# A minibinder against N-formylglutamate deformylase

One glutamine stood out on the surface of bacterial N-formylglutamate deformylase. It sat on a short helix, where the first and second helices of a 76-residue minibinder both met it. All the structures that follow were predicted, and every effect on binding was computed from them rather than measured.

The target sequence: MPFTIINPQGNRVPVVVSVPHCGTQIPDDIRDTYCPKQLQCIDDTDWFVDKLYDFAPQMGITMICAKYSRWVIDLNRDPKGAALYNDGRIITELTPTKNFLGESLYRDQIPDENEIARRLQEYYWPYHNKIRELLEDLHNEFSQVLFFDAHSIRRVVTTIRKDPFPDLILGNQDGKTAKSSLINTVLRVLKDSGYTVQHNDPFKGGTLTRSFGNPDAGTHALQLEMTKINYMDDDELCYDEKRAAKMRQLLQKMFSNLLEEIQK

The starting binder: MSSRDLLTDADWEMLEAVSEGASDEERQLIYMIHLLAKKTGSEDEDRIVEKFSESGEDPDQTRRFAERLNAYRRRQ

This is the structural model for those sequences.
């Protein structure tokens, strides 16, 4: 299975946390197609986001984490390769051919249409279909369910923009993927924290948020992007336990408030 | 400036040599240990082990790789 499921401890709650970009594996059968220097470090990874959220099962939350690198296939992009944004961003591809620095990932041959279709079958759809199954199973017990897509990004990514990102970016497709009471709850908790918070700017939520957010059917979807410096060291290389502990306290408060709101 | 811009051809030669036969996870740890040393200017094995322990890396493995990098540097 191209993912890991961490089951809730005790009584489950109607929340699934997805961590789609924490994986670093490259399948053996495609490994030699990548540039050797890229294989030395599987970058563009949301380092430690699975560790950052690992309090969630103790709260009754189900977690799903990707095993493979986003370089293999980006689980948060459209399966037909459509761009999420039309503003010239470099990293918008389903099967990236360049890293966030604009450097080539492949030595020579990039994936062709048949290889892309194979990766969709092996990695993309298994992840998406499992989330659908988890949410449907929760709907057997709960009328309102939350899908929460957890991401991180380097403080500065010049291929996207010149200025540093805010600490936290909440995405919900301008209100389309979650009911306003849940959105307002999250924004209130995050904005009262001392971290900087932006809403749908510059990220509005990727394909996972767009695919699973259907408030009229009782499934809400939110994406949270955070800058790595808020749980990693200044060099964005190592986990920082003090920074992470502070962020983990905020995230736990956020989920506690979300759980109260979703049960009303 | 990206972390990769700090690494010279000599750094990449060292990484290739020290990483021979290593798994994907081991190669990444070796790379990050070396990159930390370049950024901080410190090759102190005890400090490296402490730093990567916060990331959850095995202390014995981290020390082994830091020692291999330092041994390579001494031969140069």
């Amino acid at each position: 299975m191209p993912f890991t499921i961490i089951n809730p401890q005790g009584n489950r709650v109607p929340v699934v946390v997805s961590v789609p970009h924490c994986g670093t594996q490259i399948p053996d059968d495609i490994r030699d197609t990548y540039c050797p220097k890229q294989l030395q470090c599987i970058d563009d990874t949301d380092w430690f986001v699975d560790k950052l959220y690992d309090f969630a099962p103790q709260m009754g939350i189900t977690m799903i984490c990707a095993k493979y690198s986003r370089w293999v296939i980006d689980l948060n992009r459209d399966p037909k390769g459509a761009a999420l944004y039309n503003d010239g961003r470099i990293i918008t591809e389903l099967t990236p051919t360049k890293n966030f620095l604009g450097e080539s990932l492949y030595r020579d041959q990039i994936p062709d249409e048949n290889e892309i279709a194979r990766r969709l079958q092996e990695y993309y759809w298994p992840y998406h279909n499992k989330i659908r199954e988890l949410l449907e199973d929760l709907h057997n017990e709960f009328s309102q369910v939350l899908f929460f897509d957890a991401h991180s990004i380097r403080r500065v990514v010049t291929t996207i923009r010149k200025d540093p990102f805010p600490d936290l970016i909440l995405g919900n497709q301008d209100g389309k993927t979650a009911k306003s009471s849940l959105i307002n709850t999250v924004l209130r908790v995050l904005k009262d924290s001392g971290y900087t918070v932006q809403h749908n700017d510059p990220f509005k939520g990727g394909t996972l948020t767009r695919s699973f957010g259907n408030p009229d059917a009782g499934t809400h979807a939110l994406q949270l992007e955070m800058t790595k410096i808020n749980y990693m060291d200044d060099d964005e290389l190592c986990y920082d336990e003090k920074r992470a502990a502070k962020m983990r306290q905020l995230l736990q408060k956020m989920f506690s408030n979300l759980l109260e709101e979703i049960q009303k | 400036m990206s972390s990769r811009d700090l690494l010279t051809d000599a750094d990449w030669e060292m990484l290739e040599a020290v990483s021979e036969g290593a798994s994907d996870e081991e190669r990444q740890l070796i790379y990050m240990i070396h990159l930390l040393a370049k950024k901080t200017g410190s090759e102190d094995e005890d400090r490296i082990v402490e730093k990567f322990s916060e990331s959850g890396e095995d202390p014995d493995q981290t020390r082994r790789f830091a020692e291999r990098l330092n041994a390579y540097r001494r031969r140069q």

That glutamine was target Gln40. From there, the binder's second helix crossed target Cys41, Ile42 and Trp47 toward a loop bearing Asp235, Leu237 and Cys238, which its third helix also touched. A script chose the mutations and applied them to the best sequence so far, the working design.

## The hydrophobic centre and its edges

The first mutant, Arg27Lys + Gln28Met + Met32Arg + Phe52Met, scored above the starting binder. In the second helix, Met28 gave up the glutamine's hydrogen bond to the backbone of target Ile42, but still lay against Thr24 and Ile42 and now reached Trp47. Binder position 32, which had touched that tryptophan, turned to target Phe48, Leu237 and Cys238 and hydrogen-bonded to the Leu237 backbone.

Arginine plausibly suited this spot because its long stem can cover nonpolar surface while its tip donates hydrogen bonds. Binder Lys27 lost a hydrogen bond to target Gln40, and Met52 stayed on Cys238. No single mutation could take the credit, and all four entered the working design.

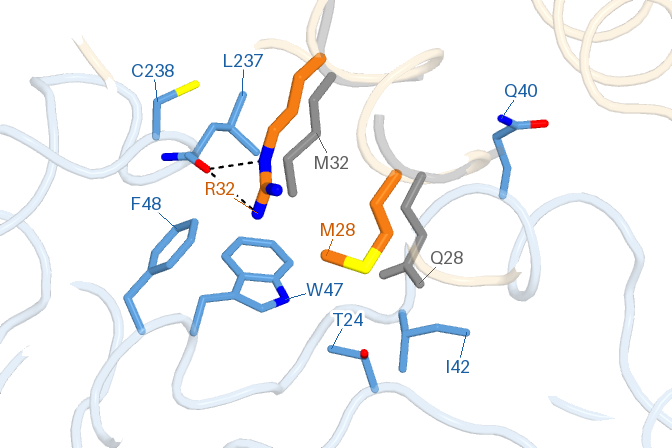
Gln28Met and Met32Arg, with old side chains in gray, new ones in orange, and target residues including Trp47, Phe48 and Leu237 in blue. Each close-up shows one of several predicted models, with close polar atoms joined by dashes; a bond that most other predictions lack is treated as absent in the text.

With Tyr31Thr + Ser55Asp, the modelled interaction got weaker. Binder Thr31 traded the tyrosine's packing against target Gln40 for hydrogen bonds to it. In the third helix, Asp55 lost the serine's bond to the backbone of target Tyr239 and contacted Lys51 and Cys238 instead. A smaller side chain at 31 or a negative charge beside an acidic loop may have been the cost. Neither was kept.

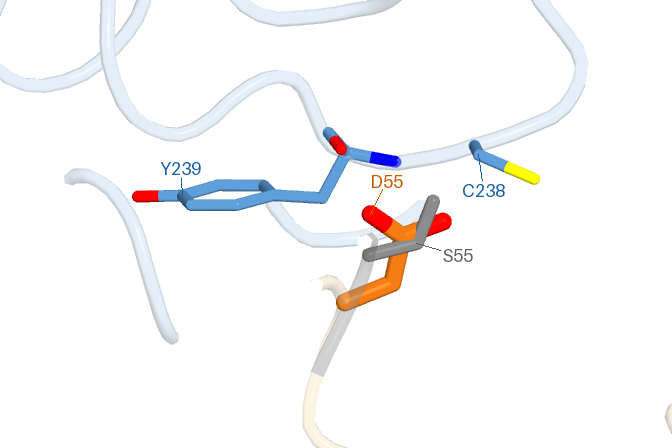
Ser55Asp beside target Cys238 and Tyr239.

Predicted affinity was far higher for Ser3Asn + Ile30Val, which became the working design. In the binder's N-terminal loop, Ser3 had hydrogen-bonded to target Asp235, and Asn3 bonded to that residue's backbone. Binder Ile30 had only grazed target Gln40, and Val30 made no lasting contact.

Elsewhere, binder Arg4 recovered a hydrogen bond to target Gln38, Glu16 settled against Gln40, and Asp24 against Gln25. Binder Lys27 and Tyr31 let go of Gln40. These modest exchanges did not readily explain so large a gain.

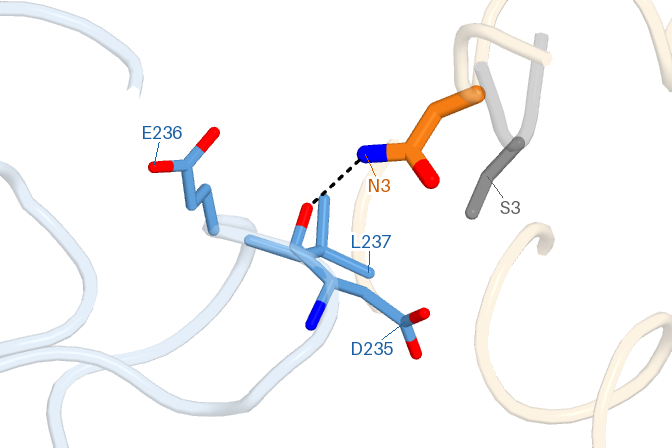
Ser3Asn with target Asp235, Glu236 and Leu237.

Ser2Trp + Ser19Phe + Arg32Ile + Ser55Trp was far inferior by the score and was dropped. The binder could not be placed reliably, so there were no new contacts to read. The replaced residues at 19, 32 and 55 had hydrogen-bonded to target Gln40, Leu237 and Tyr239, respectively. Losing those bonds while adding bulky rings may have spoiled the fit.

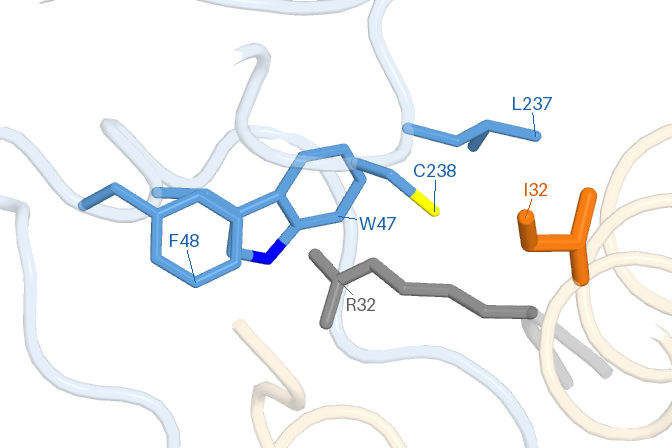
Arg32Ile with target Trp47, Phe48, Leu237 and Cys238.

Glu16Leu + Lys27Arg scored below the working design. In the first helix, position 16 left target Gln40 for Pro36. Binder Arg27 restored contact with target Gln40 and bonded to the Leu39 backbone, though it remained near the like charge of target Arg31. The added contacts offered no clear reason for the decline, and the pair was set aside.

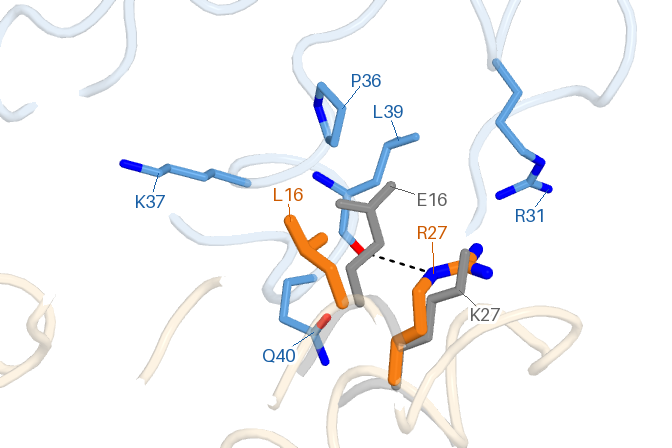
Lys27Arg and Glu16Leu among target Arg31, Pro36, Leu39 and Gln40.

Tyr31Val + Ser55Phe made the modelled interaction much weaker. Binder Tyr31 had by now been spanning target Cys41 and Leu237, whereas the shorter valine touched only Gln40. Binder Phe55 leaned on target Cys238 but lacked the hydroxyl to bond with the Tyr239 backbone. Either loss could have mattered, and tyrosine and serine stayed.

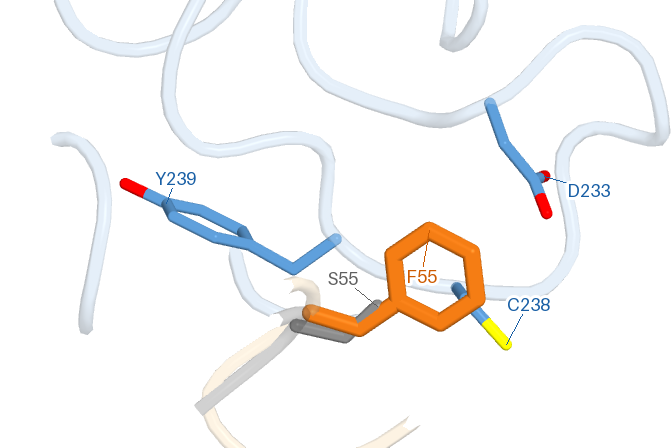
Ser55Phe near target Asp233, Cys238 and Tyr239.

Leu35Val + Glu43Tyr proved superior by the score, and both mutations were carried forward. Val35, in the second helix, rested on target Leu237 just as leucine had. Binder position 43, in a loop, had no stable contact before or after. The gains appeared elsewhere, with binder Ser2 against target Leu101, Trp12 against Cys41, and Met28 against Thr24. Perhaps the smaller valine let the binder sit closer, but its effect was not isolated.

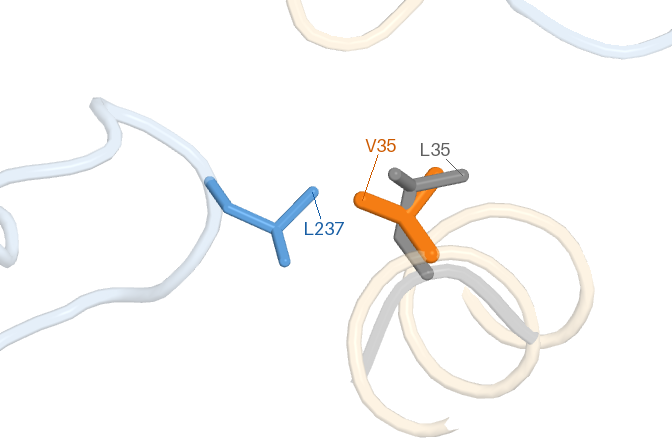
Leu35Val next to target Leu237.

## The polar rim around target Arg31 and Gln40

For Asp24His + Lys27Gln + Glu54Lys + Gly56Lys, predicted affinity was much lower. Binder Asp24, early in the second helix, had formed a salt bridge with target Arg31 and a hydrogen bond to the Ile26 backbone. Histidine kept only the packing against Gln25.

Binder Gln27 replaced a like-charge approach to target Arg31 with a hydrogen bond, and Lys56 paired with target Glu241, while Lys54 stayed peripheral. Those attractive pairings apparently could not offset the losses, and the working design stood.

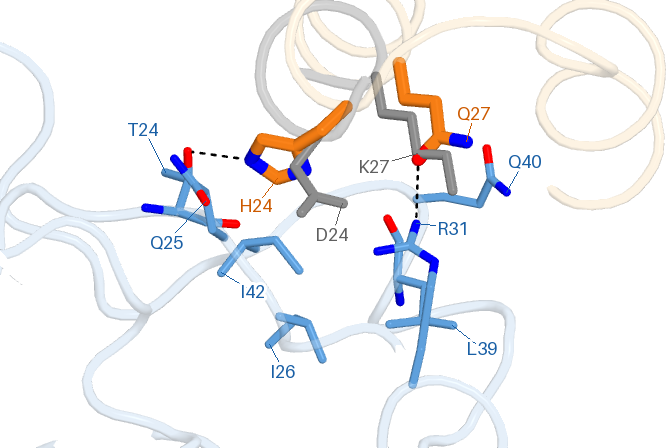
Asp24His and Lys27Gln with target residues including Gln25, Ile26 and Arg31.

Leu15Phe + Glu54Asp scored far below the working design and was discarded. Binder Phe15 lay against target Gln40 as leucine had, and Asp54, like glutamate, only brushed Glu241. Further off, binder Ser2 and Arg4 lost their packing with target Leu101, and Trp12 with Lys37. The larger ring may have disturbed its neighbours, though the contacts at the mutated positions explained little.

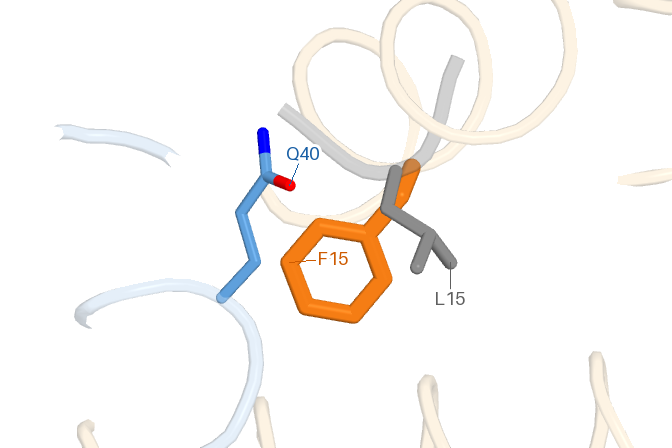
Leu15Phe beside target Gln40.

The modelled interaction weakened sharply with Ser19His + Arg32Met + Val35Ile + Lys39Arg. Binder His19 gained a hydrogen bond to target Gln40, Ile35 remained on Leu237, and Arg39 preserved the salt bridge to Asp235. The conspicuous loss was at binder position 32, where methionine still touched target Leu237 but gave up its backbone, along with Phe48 and Cys238. That made the missing arginine a likely, if unproven, cause. None of the four was retained.

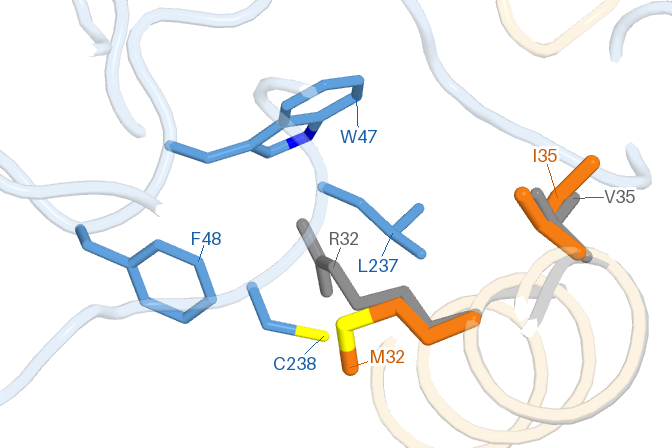
Arg32Met and Val35Ile with target Trp47, Phe48, Leu237 and Cys238.

## The binder's N-terminal loop and the acidic patch

Arg4Trp + Glu16Asn was markedly inferior by the score and was not adopted. Binder Arg4, although near target Lys37, had formed salt bridges with Asp43 and Glu103, bonded to Gln38 and lain against Leu101. Tryptophan covered some nearby surface and hydrogen-bonded to Glu103, but a neutral ring could not replace the charge pairing. Binder Asn16, shorter than glutamate, scarcely reached target Gln40.

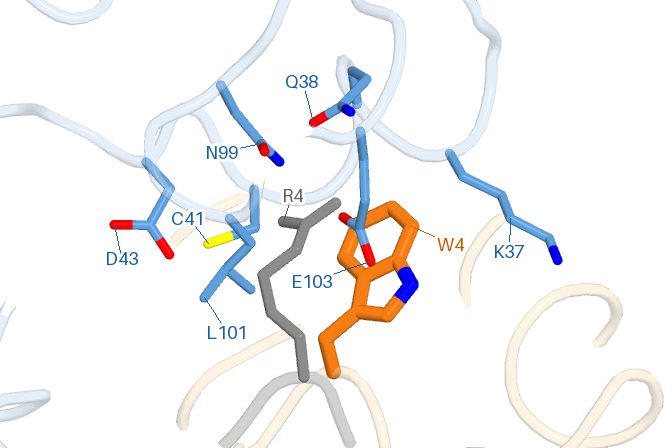
Arg4Trp among target Lys37, Gln38, Asp43, Leu101 and Glu103.

Asn3Glu + Arg4Asn + Ser55Arg + Gly56Arg gave a far lower predicted affinity. Binder Glu3 lost the bond to the target Asp235 backbone, and Asn4 kept only a faint touch on Leu101. Binder Arg55 and Arg56 formed salt bridges with target Asp233 and Glu241, but the bond to Tyr239 disappeared. New charge pairs at that edge seemed a poor exchange for the N-terminal contacts, and the working design was unchanged.

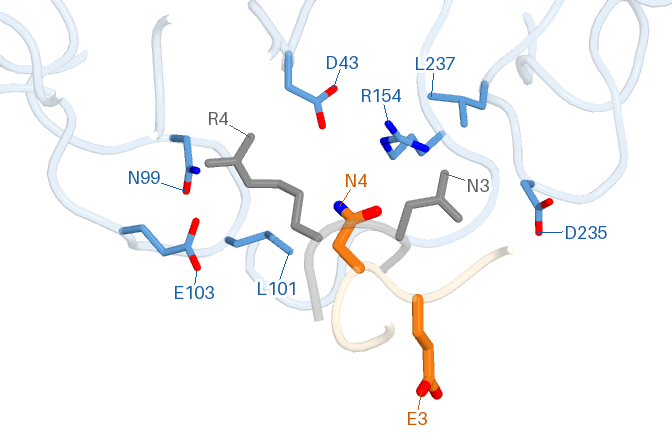
Arg4Asn and Asn3Glu with target residues including Asp43, Leu101, Glu103 and Asp235.

## Between target Cys41 and Leu237

Glu25Asn + Tyr31Gln scored far below the working design and went no further. The prediction gave no trustworthy arrangement of the complex. Binder Glu25 had hardly met target Thr24, while Tyr31 had bridged Cys41 and Leu237. Exchanging that ring for a flexible, polar side chain was therefore the more likely cause.

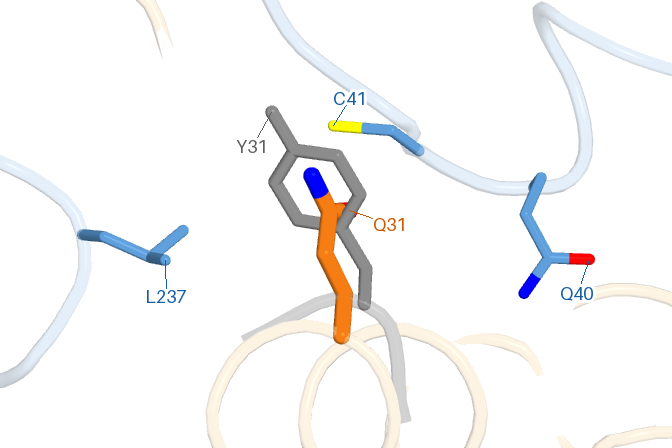
Tyr31Gln with target Gln40, Cys41 and Leu237.

Under Arg4Val + Tyr31Ile + Glu54Lys + Gly56His, the modelled interaction became far weaker. The binder shifted on the target, and Val4 touched Leu237 in place of the acidic patch. Binder Ile31 still reached target Cys41 and Leu237, Lys54 remained marginal, and His56 hydrogen-bonded to target Lys51 and Glu241. The lost Arg4 salt bridges were again a reasonable suspect, although the shift blurred individual effects. This mutant was rejected.

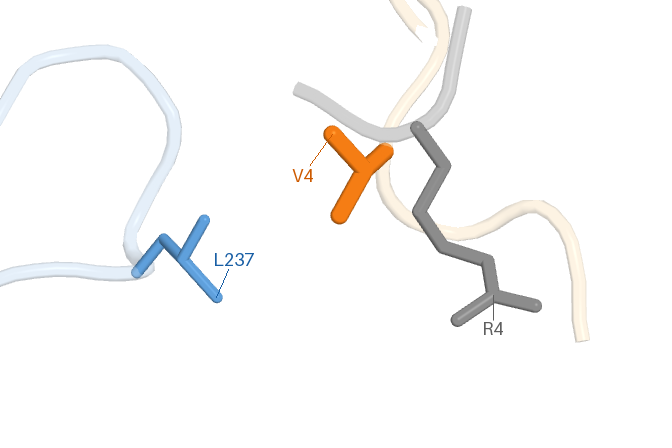
Arg4Val near target Leu237, with the old binder laid onto the new pose.

Predicted affinity was lower for Glu16Ile + Tyr31Phe + Ser42Asn + Met52Phe, so these mutations were left out. Binder Phe31 held target Cys41 but lost Leu237, suggesting that tyrosine's hydroxyl had helped position the ring or extend its reach. Binder Ile16 touched target Pro36 as well as Gln40, Phe52 stayed on Cys238, and Asn42 made no consistent contact. Binder Trp12 also slipped off target Cys41, and Met28 off Thr24.

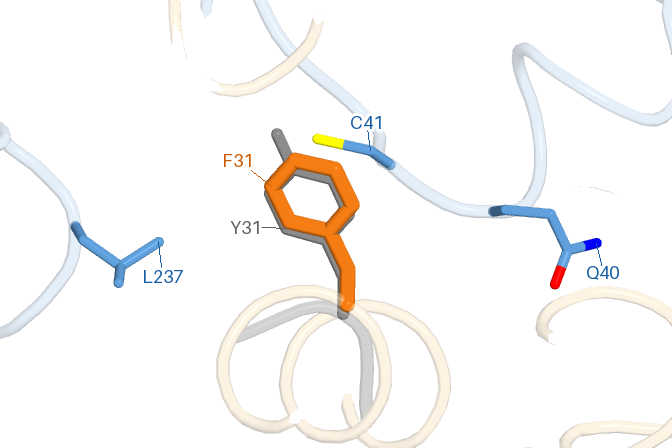
Tyr31Phe beside target Gln40, Cys41 and Leu237.

## The whole interface

The best design overall carried Ser3Asn + Arg27Lys + Gln28Met + Ile30Val + Met32Arg + Leu35Val + Glu43Tyr + Phe52Met. It scored far above the start, and its interface was predicted with confidence.

Its sequence: MSNRDLLTDADWEMLEAVSEGASDEEKMLVYRIHVLAKKTGSYDEDRIVEKMSESGEDPDQTRRFAERLNAYRRRQ

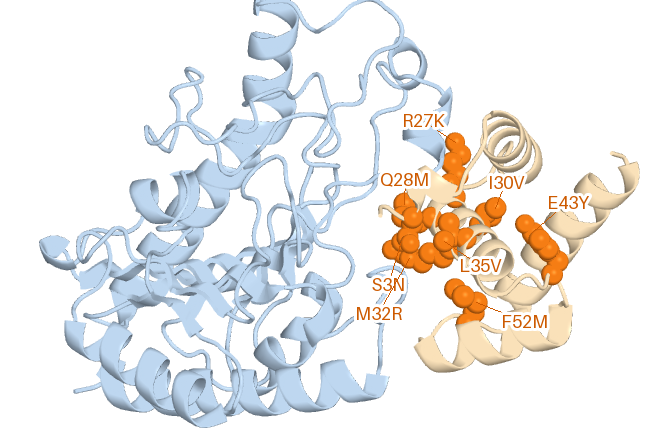
The final complex, with the target in pale blue, the binder in pale orange, and side chains that differ from the start as orange spheres.

Every mutant combined mutations, so the preferences at single positions remained inferences. At the centre, the predictions favored a second helix that covered nonpolar surface: flexible Met28 on target Ile42 and Trp47, aromatic Tyr31 across Cys41 and Leu237, and compact Val35 on Leu237. Binder Arg32 combined packing with a backbone hydrogen bond there. On either side, binder Trp12, Leu15 and Glu16 surrounded target Gln40, and Met52 covered Cys238.

Around that centre, they favored matched charges: binder Arg4 for target Asp43 and Glu103, Asp24 for target Arg31, and Lys39 for target Asp235. Small polar side chains suited the target's exposed backbone, with binder Asn3 at Asp235 and Ser55 at Tyr239.

The predictions disfavored every mutant that replaced binder Arg4, Asp24, Tyr31, Arg32 or Ser55, and neither extra bulk nor new salt bridges at the edge made up the difference. They favored keeping those contacts in place, with nonpolar packing in the middle and well-placed charges and hydrogen bonds around it.